A phenylalanine on one of the target's helices meets side chains from two helices of the starting minibinder. The target is a HepT family RNase toxin from a gammaproteobacterial type VII toxin-antitoxin system, possibly just one domain of it.

Target: MILAEKLESLRKCVRRLEEKRAASIAELRADQDRQDILTLNLTRAVQLCVDMATHMLTTTEEPAPATMGEAFDGLAHLGLIDSTLQTQLKAAVGFRNVAIHNYQ

Starting binder: NKKDAILKYIFNLKDKKIKGIESSEDGSYIVAVRPPTDDEELIEALVKVADLVDNGASKEEIEKAQDKVFELIEKQ

The predicted pose of the binder on its target:
């Protein structure tokens, strides 16, 4: 139930990203509302992935993750995701952190 | 500038498949949000930022790692 609600929220974020993508970088640079929508939905999608991973770990013997990256480390340790996906998800967290601190 | 680099990253994300968490037949969920590049150097730089923030690194260390990310995005 909780995972299903988060998954649906994540799917909505992905749909918004698809709907609001710009045809060119020039169009994106010129449209502040689109910039805000894309940035918000991307950072929210990453957070939702972390939240879902954390929730999945609560039903296992893995310790509760203390950080966003540890949520994905736990999934990889259980074999639920491979090391390539683990690295990609941690990179997504890195971008979220870059965006949150520097978007204005 | 930093905002422009962020916008370039977001723009290029649309050129790659974005996958969210997927349910599986055993009731588990698979998490996949794909970065916009196969550039291993950029991926490592982003992971470095995530690790530094997670571990409570100094503002100076985090900013240095973020500057590396911006440099790599601009090379694209």
């Amino acid at each position: 139930m909780i995972l299903a609600e988060k998954l649906e929220s994540l799917r909505k974020c992905v749909r918004r990203l698809e709907e609001k993508r710009a045809a060119s970088i020039a169009e994106l640079r010129a449209d502040q509302d689109r910039q805000d929508i894309l940035t918000l939905n991307l950072t929210r999608a990453v957070q939702l992935c972390v939240d879902m991973a954390t929730h999945m770990l609560t039903t296992t013997e893995e310790p509760a993750p203390a950080t966003m990256g540890e949520a994905f480390d736990g999934l990889a340790h259980l074999g639920l995701i491979d090391s390539t996906l683990q690295t990609q998800l941690k990179a997504a967290v890195g971008f979220r952190n870059v965006a949150i601190h520097n978007y204005q | 500038n930093k905002k422009d680099a962020i916008l370039k990253y977001i723009f290029n994300l649309k050129d790659k498949k974005i996958k969210g968490i997927e349910s599986s037949e055993d009731g588990s969920y698979i998490v996949a949000v794909r970065p916009p590049t196969d550039d291993e150097e950029l991926i490592e730089a982003l992971v470095k930022v995530a690790d530094l923030v997670d571990n409570g690194a100094s503002k100076e260390e985090i900013e240095k790692a973020q500057d590396k990310v911006f440099e790599l995005i601009e090379k694209q």

Every structure and effect here comes from a computed model of the interface, not from measurement. Each trial mutates the best binder so far, the incumbent, which stays unless a mutant is favored.

Trial 1. What happens when Leu46, against target Ala91 and Phe95, changes to His, and Ala50, against target Val93, to Phe?

Prediction: The calculation strongly disfavors the pair. His46 keeps the same partners, while Phe50 reaches target Met68, Gly69, Phe72 and Lys90 as well. Binder Asp51 loses its salt bridge to Lys90. Crowding at 50 or polarity at 46 could be responsible.

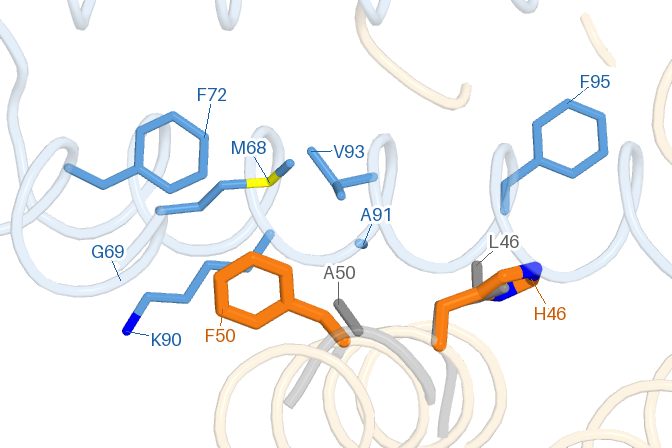
Leu46 to His and Ala50 to Phe near target Phe72, Lys90 and Phe95, with old side chains gray, new ones orange and the target blue. The close-ups each come from a single predicted structure, whose polar contacts are dashed; only those that persist from model to model count as bonds in the text.

Trial 2. Val47 rests on target Lys90 and Ala91, and Val49 on target Gly94 and Val98. How do Val47 to Gln and Val49 to Thr fare?

Prediction: They are heavily disfavored, and the model cannot place the binder reliably. Added polarity may spoil a largely nonpolar contact.

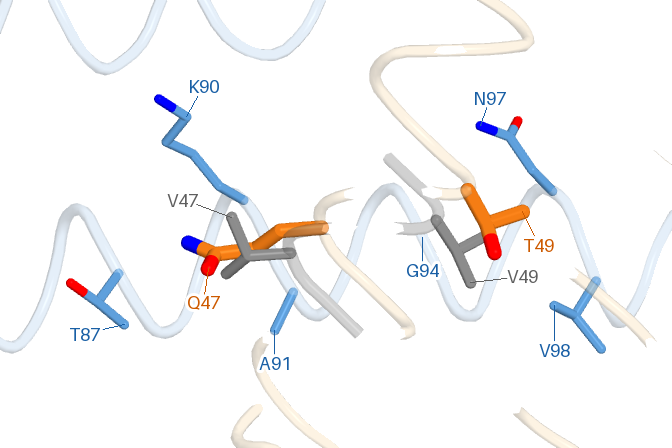
Val47 to Gln and Val49 to Thr, with target Lys90, Ala91, Gly94 and Val98.

Trial 3. What if Val47 changes to Tyr, and Ala32, grazing target Leu85 and Leu89, to Leu?

Prediction: The mutant is strongly disfavored. Tyr47 trades target Ala91 for Thr87, Leu32 only brushes Leu85, and binder Val53 and Gln66 lose packing. Extra bulk may unseat the helix.

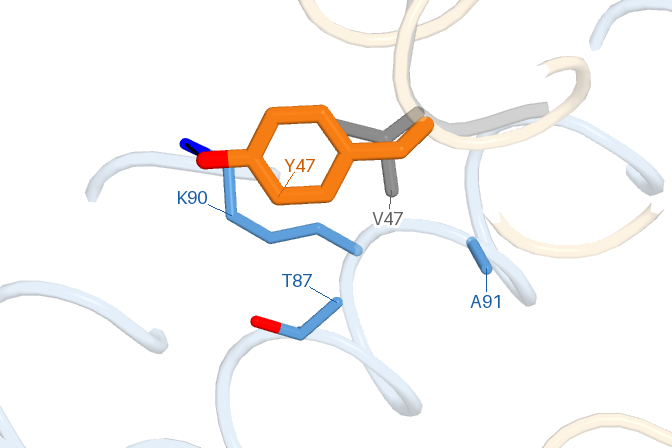
Val47 to Tyr, with target Thr87, Lys90 and Ala91.

Trial 4. Loop residue Leu13 touches target Leu42. What does Leu13 to Trp do?

Prediction: The calculation favors it, making a new incumbent. Trp13 keeps Leu42. Binder Val33 gains target Ala45 and Cys49, and Arg34 gains target Leu85, while Ile21 leaves target Cys49 and Met52. The large ring may help by resettling the neighboring segment.

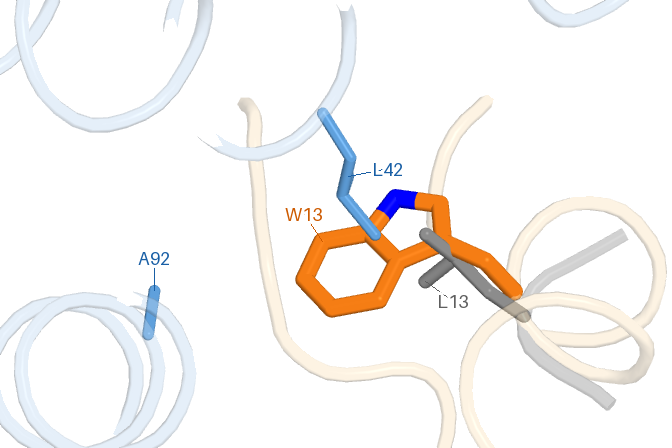
Leu13 to Trp, with target Leu42 and Ala92.

Trial 5. Ile21 touches target Val14, Glu22 has no lasting partner, and Gln66 meets target Val98 and hydrogen-bonds to Asn102. What follows Ile21 to Val, Glu22 to Asp and Gln66 to Glu?

Prediction: The set is favored and carried forward. Glu66 adds a hydrogen bond to target His101, while Val21 and Asp22 make no stable contact. Binder Tyr9 gains target Leu42, and Trp13 gains target Glu18. No one mutation can take the credit.

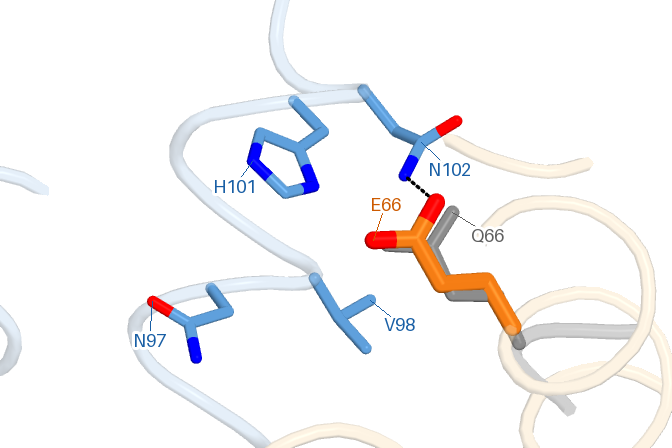
Gln66 to Glu, with target Val98, His101 and Asn102.

Trial 6. Tyr9 lies against target Leu42 and Phe95, and Asp54 hydrogen-bonds to target Thr67 and the Gly69 backbone. What about Tyr9 to Phe with Asp54 to Asn?

Prediction: This pair is disfavored. Phe9 loses Leu42, and Asn54 touches Thr67 without either hydrogen bond. A carboxylate probably accepts those bonds better than an amide, though either mutation could matter.

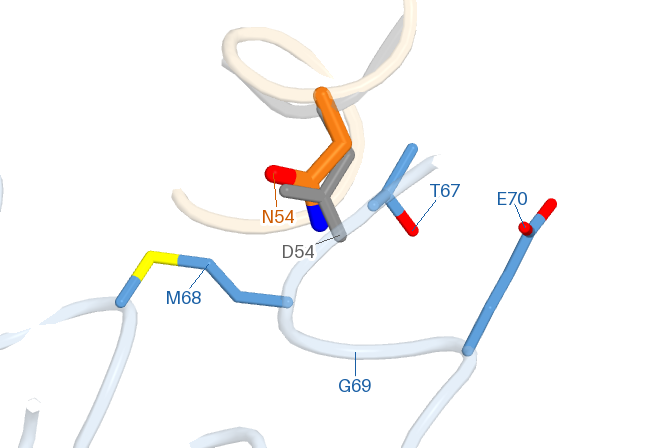
Asp54 to Asn, with target Thr67, Met68 and Gly69.

Trial 7. Ile30 contacts target Cys49 and Leu89, and Ala50 target Val93. How does the binder respond to Ile30 to Leu and Ala50 to Gly?

Prediction: Favored by the calculation, this becomes the incumbent. Leu30 keeps both partners, and Gly50 just skims target Gly94 and Asn97. Binder Ile6 gains target Val98 and Ala99, while Trp13 loses target Glu18 and Arg21. A subtle reseating may explain the gain.

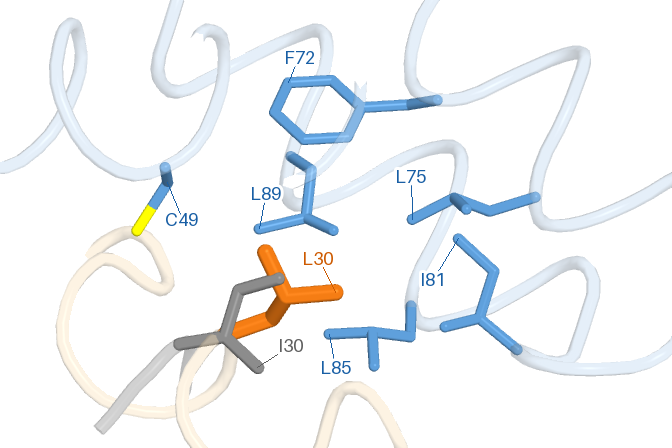
Ile30 to Leu, with target Cys49, Leu85 and Leu89.

Trial 8. Trp13 now lies against target Leu17 and Leu42. What is the effect of Trp13 to Gly?

Prediction: The calculation disfavors it. Gly13 makes only a backbone hydrogen bond to target Arg21, and binder Ile6 and Tyr9 lose contacts. With trial 4, this suggests that nonpolar bulk here supports the surrounding interface.

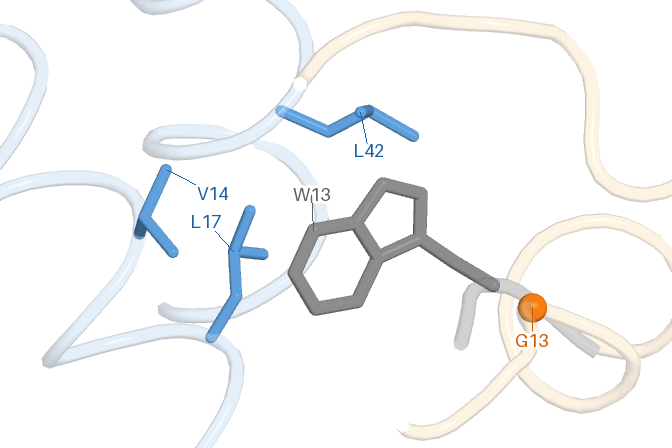
Trp13 to Gly, with target Val14, Leu17 and Leu42.

Trial 9. Lys2 grazes target Asn102, Lys17 has no regular partner, and Glu25 brushes target Met56. What comes of Lys2 to Met, Lys17 to Ala and Glu25 to Gln?

Prediction: The calculation is essentially indifferent. Met2 settles against Asn102, Ala17 stays free and Gln25 remains marginal. These positions seem peripheral.

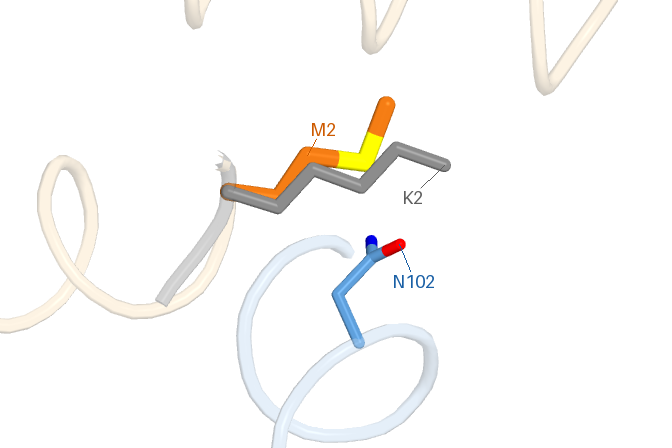
Lys2 to Met, with target Asn102.

Trial 10. At two of those positions, how do Lys17 to Tyr and Glu25 to Ile compare?

Prediction: Neither design is clearly favored. Tyr17 finds no lasting partner, and Ile25 only skims target Met56 and Leu80, probably burying little surface.

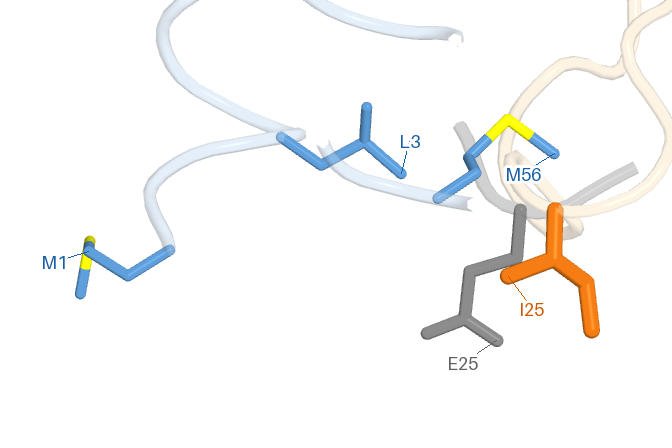
Glu25 to Ile, with target Leu3 and Met56.

Trial 11. Ile18 sits against target Leu10 and Arg11. What does Ile18 to Leu bring?

Prediction: The result is about even. Leu18 keeps both partners, so either branching pattern appears to fit.

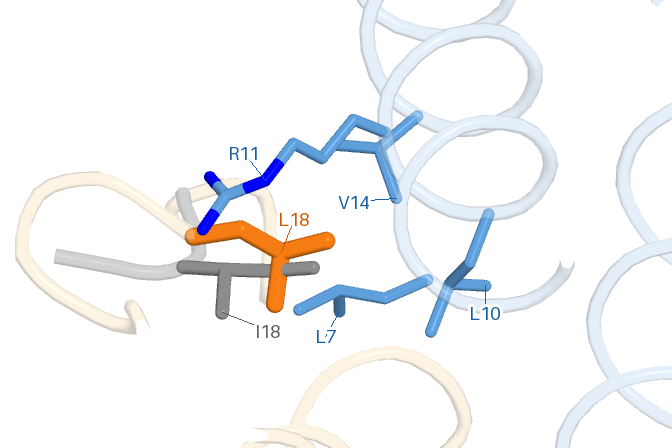
Ile18 to Leu, with target Leu10 and Arg11.

Trial 12. Tyr9 touches target Leu42 and Phe95, and Leu46 target Ala91 and Phe95. What if Tyr9 changes to Glu and Leu46 to Phe?

Prediction: The combination is disfavored. Phe46 adds target Gly94 and Val98, but Glu9 loses Leu42, as Phe9 did. A charge beside Phe95 may be costly, or the ring at 46 too large.

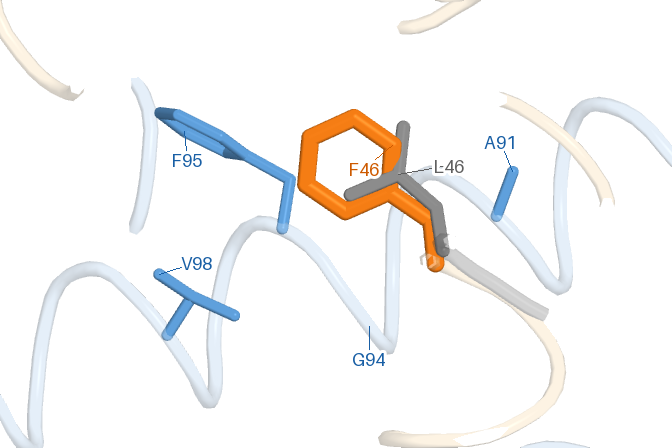
Leu46 to Phe, with target Ala91, Gly94, Phe95 and Val98.

Trial 13. Lys16 makes no lasting contact, and Gly50 skims target Gly94 and Asn97. What follows Lys16 to Arg and Gly50 to Ala?

Prediction: Little changes. Arg16 stays free, and Ala50 regains target Val93. Glycine therefore seems unnecessary for the gain in trial 7, which hints at a role for Leu30.

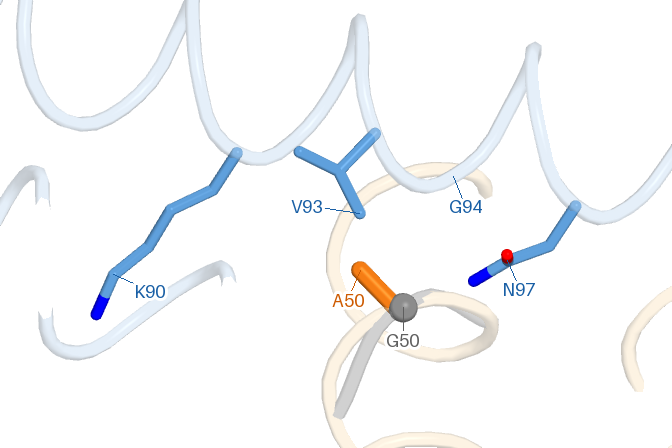
Gly50 to Ala, with target Val93, Gly94 and Asn97.

Trial 14. How does Gly50 to Asn fare when Val53, against target Asn97, also changes to Ala?

Prediction: The calculation shows no real preference. Asn50 meets target Lys90 and Val93, Ala53 largely withdraws from Asn97, and binder Asp54 loses its bond to target Gly69. Gains and losses may cancel.

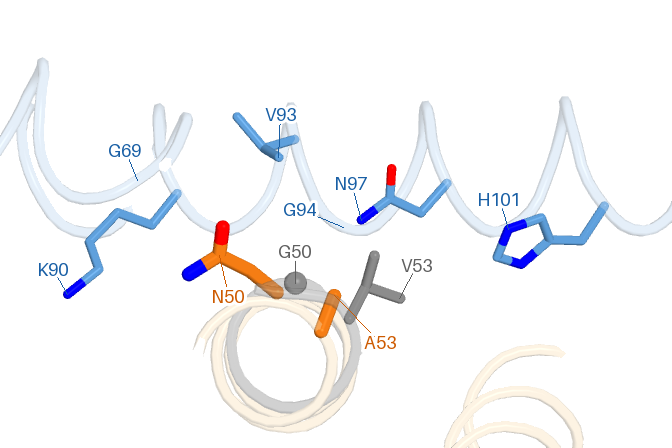
Gly50 to Asn and Val53 to Ala, with target Lys90, Val93 and Asn97.

Trial 15. Glu66 touches target Val98 and hydrogen-bonds to His101 and Asn102. What does Glu66 to Gln do?

Prediction: The two come out roughly level. Gln66 retains only the Asn102 bond, so the His101 bond appears dispensable and may not explain trial 5.

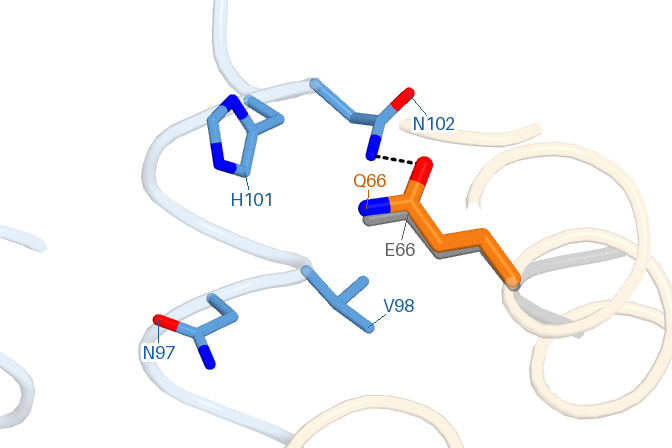
Glu66 to Gln, with target Val98, His101 and Asn102.

Trial 16. Glu44 grazes target Thr87, Leu46 meets target Ala91 and Phe95, and Asp54 bonds to target Thr67 and Gly69. What about Glu44 to Asp, Leu46 to Ile and Asp54 to Arg?

Prediction: The calculation disfavors the trio. Asp44 loses touch, Ile46 adds target Gly94, and Arg54 forms neither hydrogen bond. That loss echoes trial 6 and is a plausible cause, though not isolated.

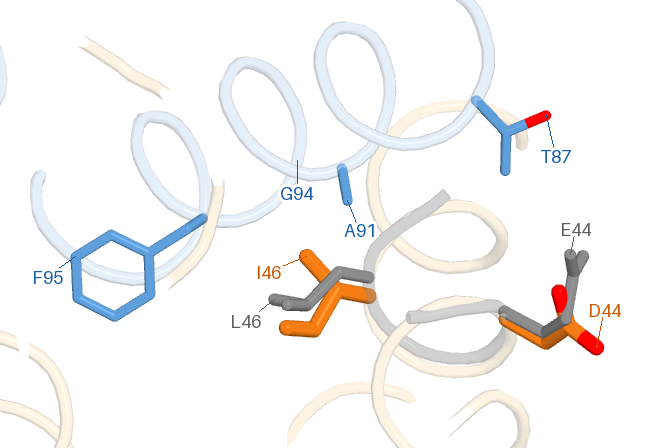
Leu46 to Ile and Glu44 to Asp, with target Thr87, Ala91 and Phe95.

Trial 17. Gly27 brushes target Met56, and Val33 rests on target Ala45, Val46 and Cys49. What happens with Gly27 to Trp and Val33 to Lys?

Prediction: The mutant is sharply disfavored, and the binder shifts position. Trp27 spreads over target Cys49, Met52, Ala53, Met56, Phe72 and Leu75, while Lys33 loses the nonpolar patch. Binder Ile6 and Tyr9 also lose contacts. The ring may act as a wedge, and lysine probably suits that patch poorly.

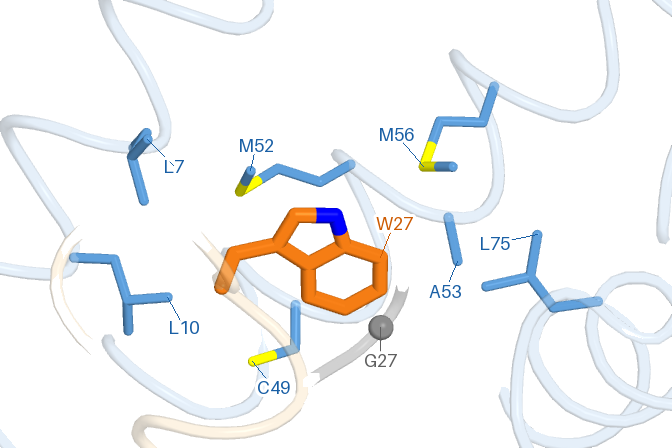
Gly27 to Trp, with the old binder laid onto the new pose near target Cys49, Met52 and Met56.

The best design is that of trial 7, which the calculation favors far above the start and places with confidence. It carries Leu13 to Trp, Ile21 to Val, Glu22 to Asp, Ile30 to Leu, Ala50 to Gly and Gln66 to Glu.

Final binder: NKKDAILKYIFNWKDKKIKGVDSSEDGSYLVAVRPPTDDEELIEALVKVGDLVDNGASKEEIEKAEDKVFELIEKQ

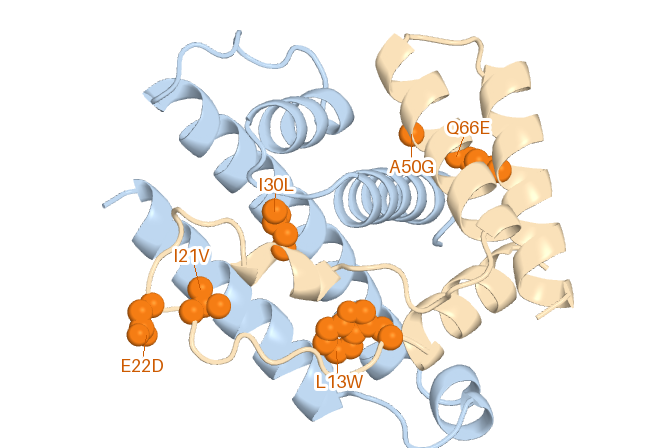
The whole final complex, target pale blue and binder pale orange, with side chains that differ from the start as orange spheres.

The predictions favor a binder that surrounds target Phe95 with Ile6, Tyr9, Ile10 and Leu46, and sets a large nonpolar residue at 13 against target Leu17 and Leu42. They favor aliphatic residues at 30 and 33 around target Cys49, and compact valines at 47 and 49 along the target helix from Lys90 to Val98. Among polar contacts, they favor Asp54 by target Thr67 and Gly69, and either Glu or Gln at 66 by target Asn102. Binder Lys3 and Asp4 also bond to the target's Gln32, Gln35 and Arg29, but go untested.

Binder positions 2, 16, 17 and 25 look tolerant, and 50 accepts Gly, Ala or Asn. The predictions advise against glycine at 13. Less certainly, since the mutations come in combinations, they disfavor large rings at 27, 47 and 50, polar replacements at 33, 46, 47 and 49, and giving up Tyr9 or Asp54.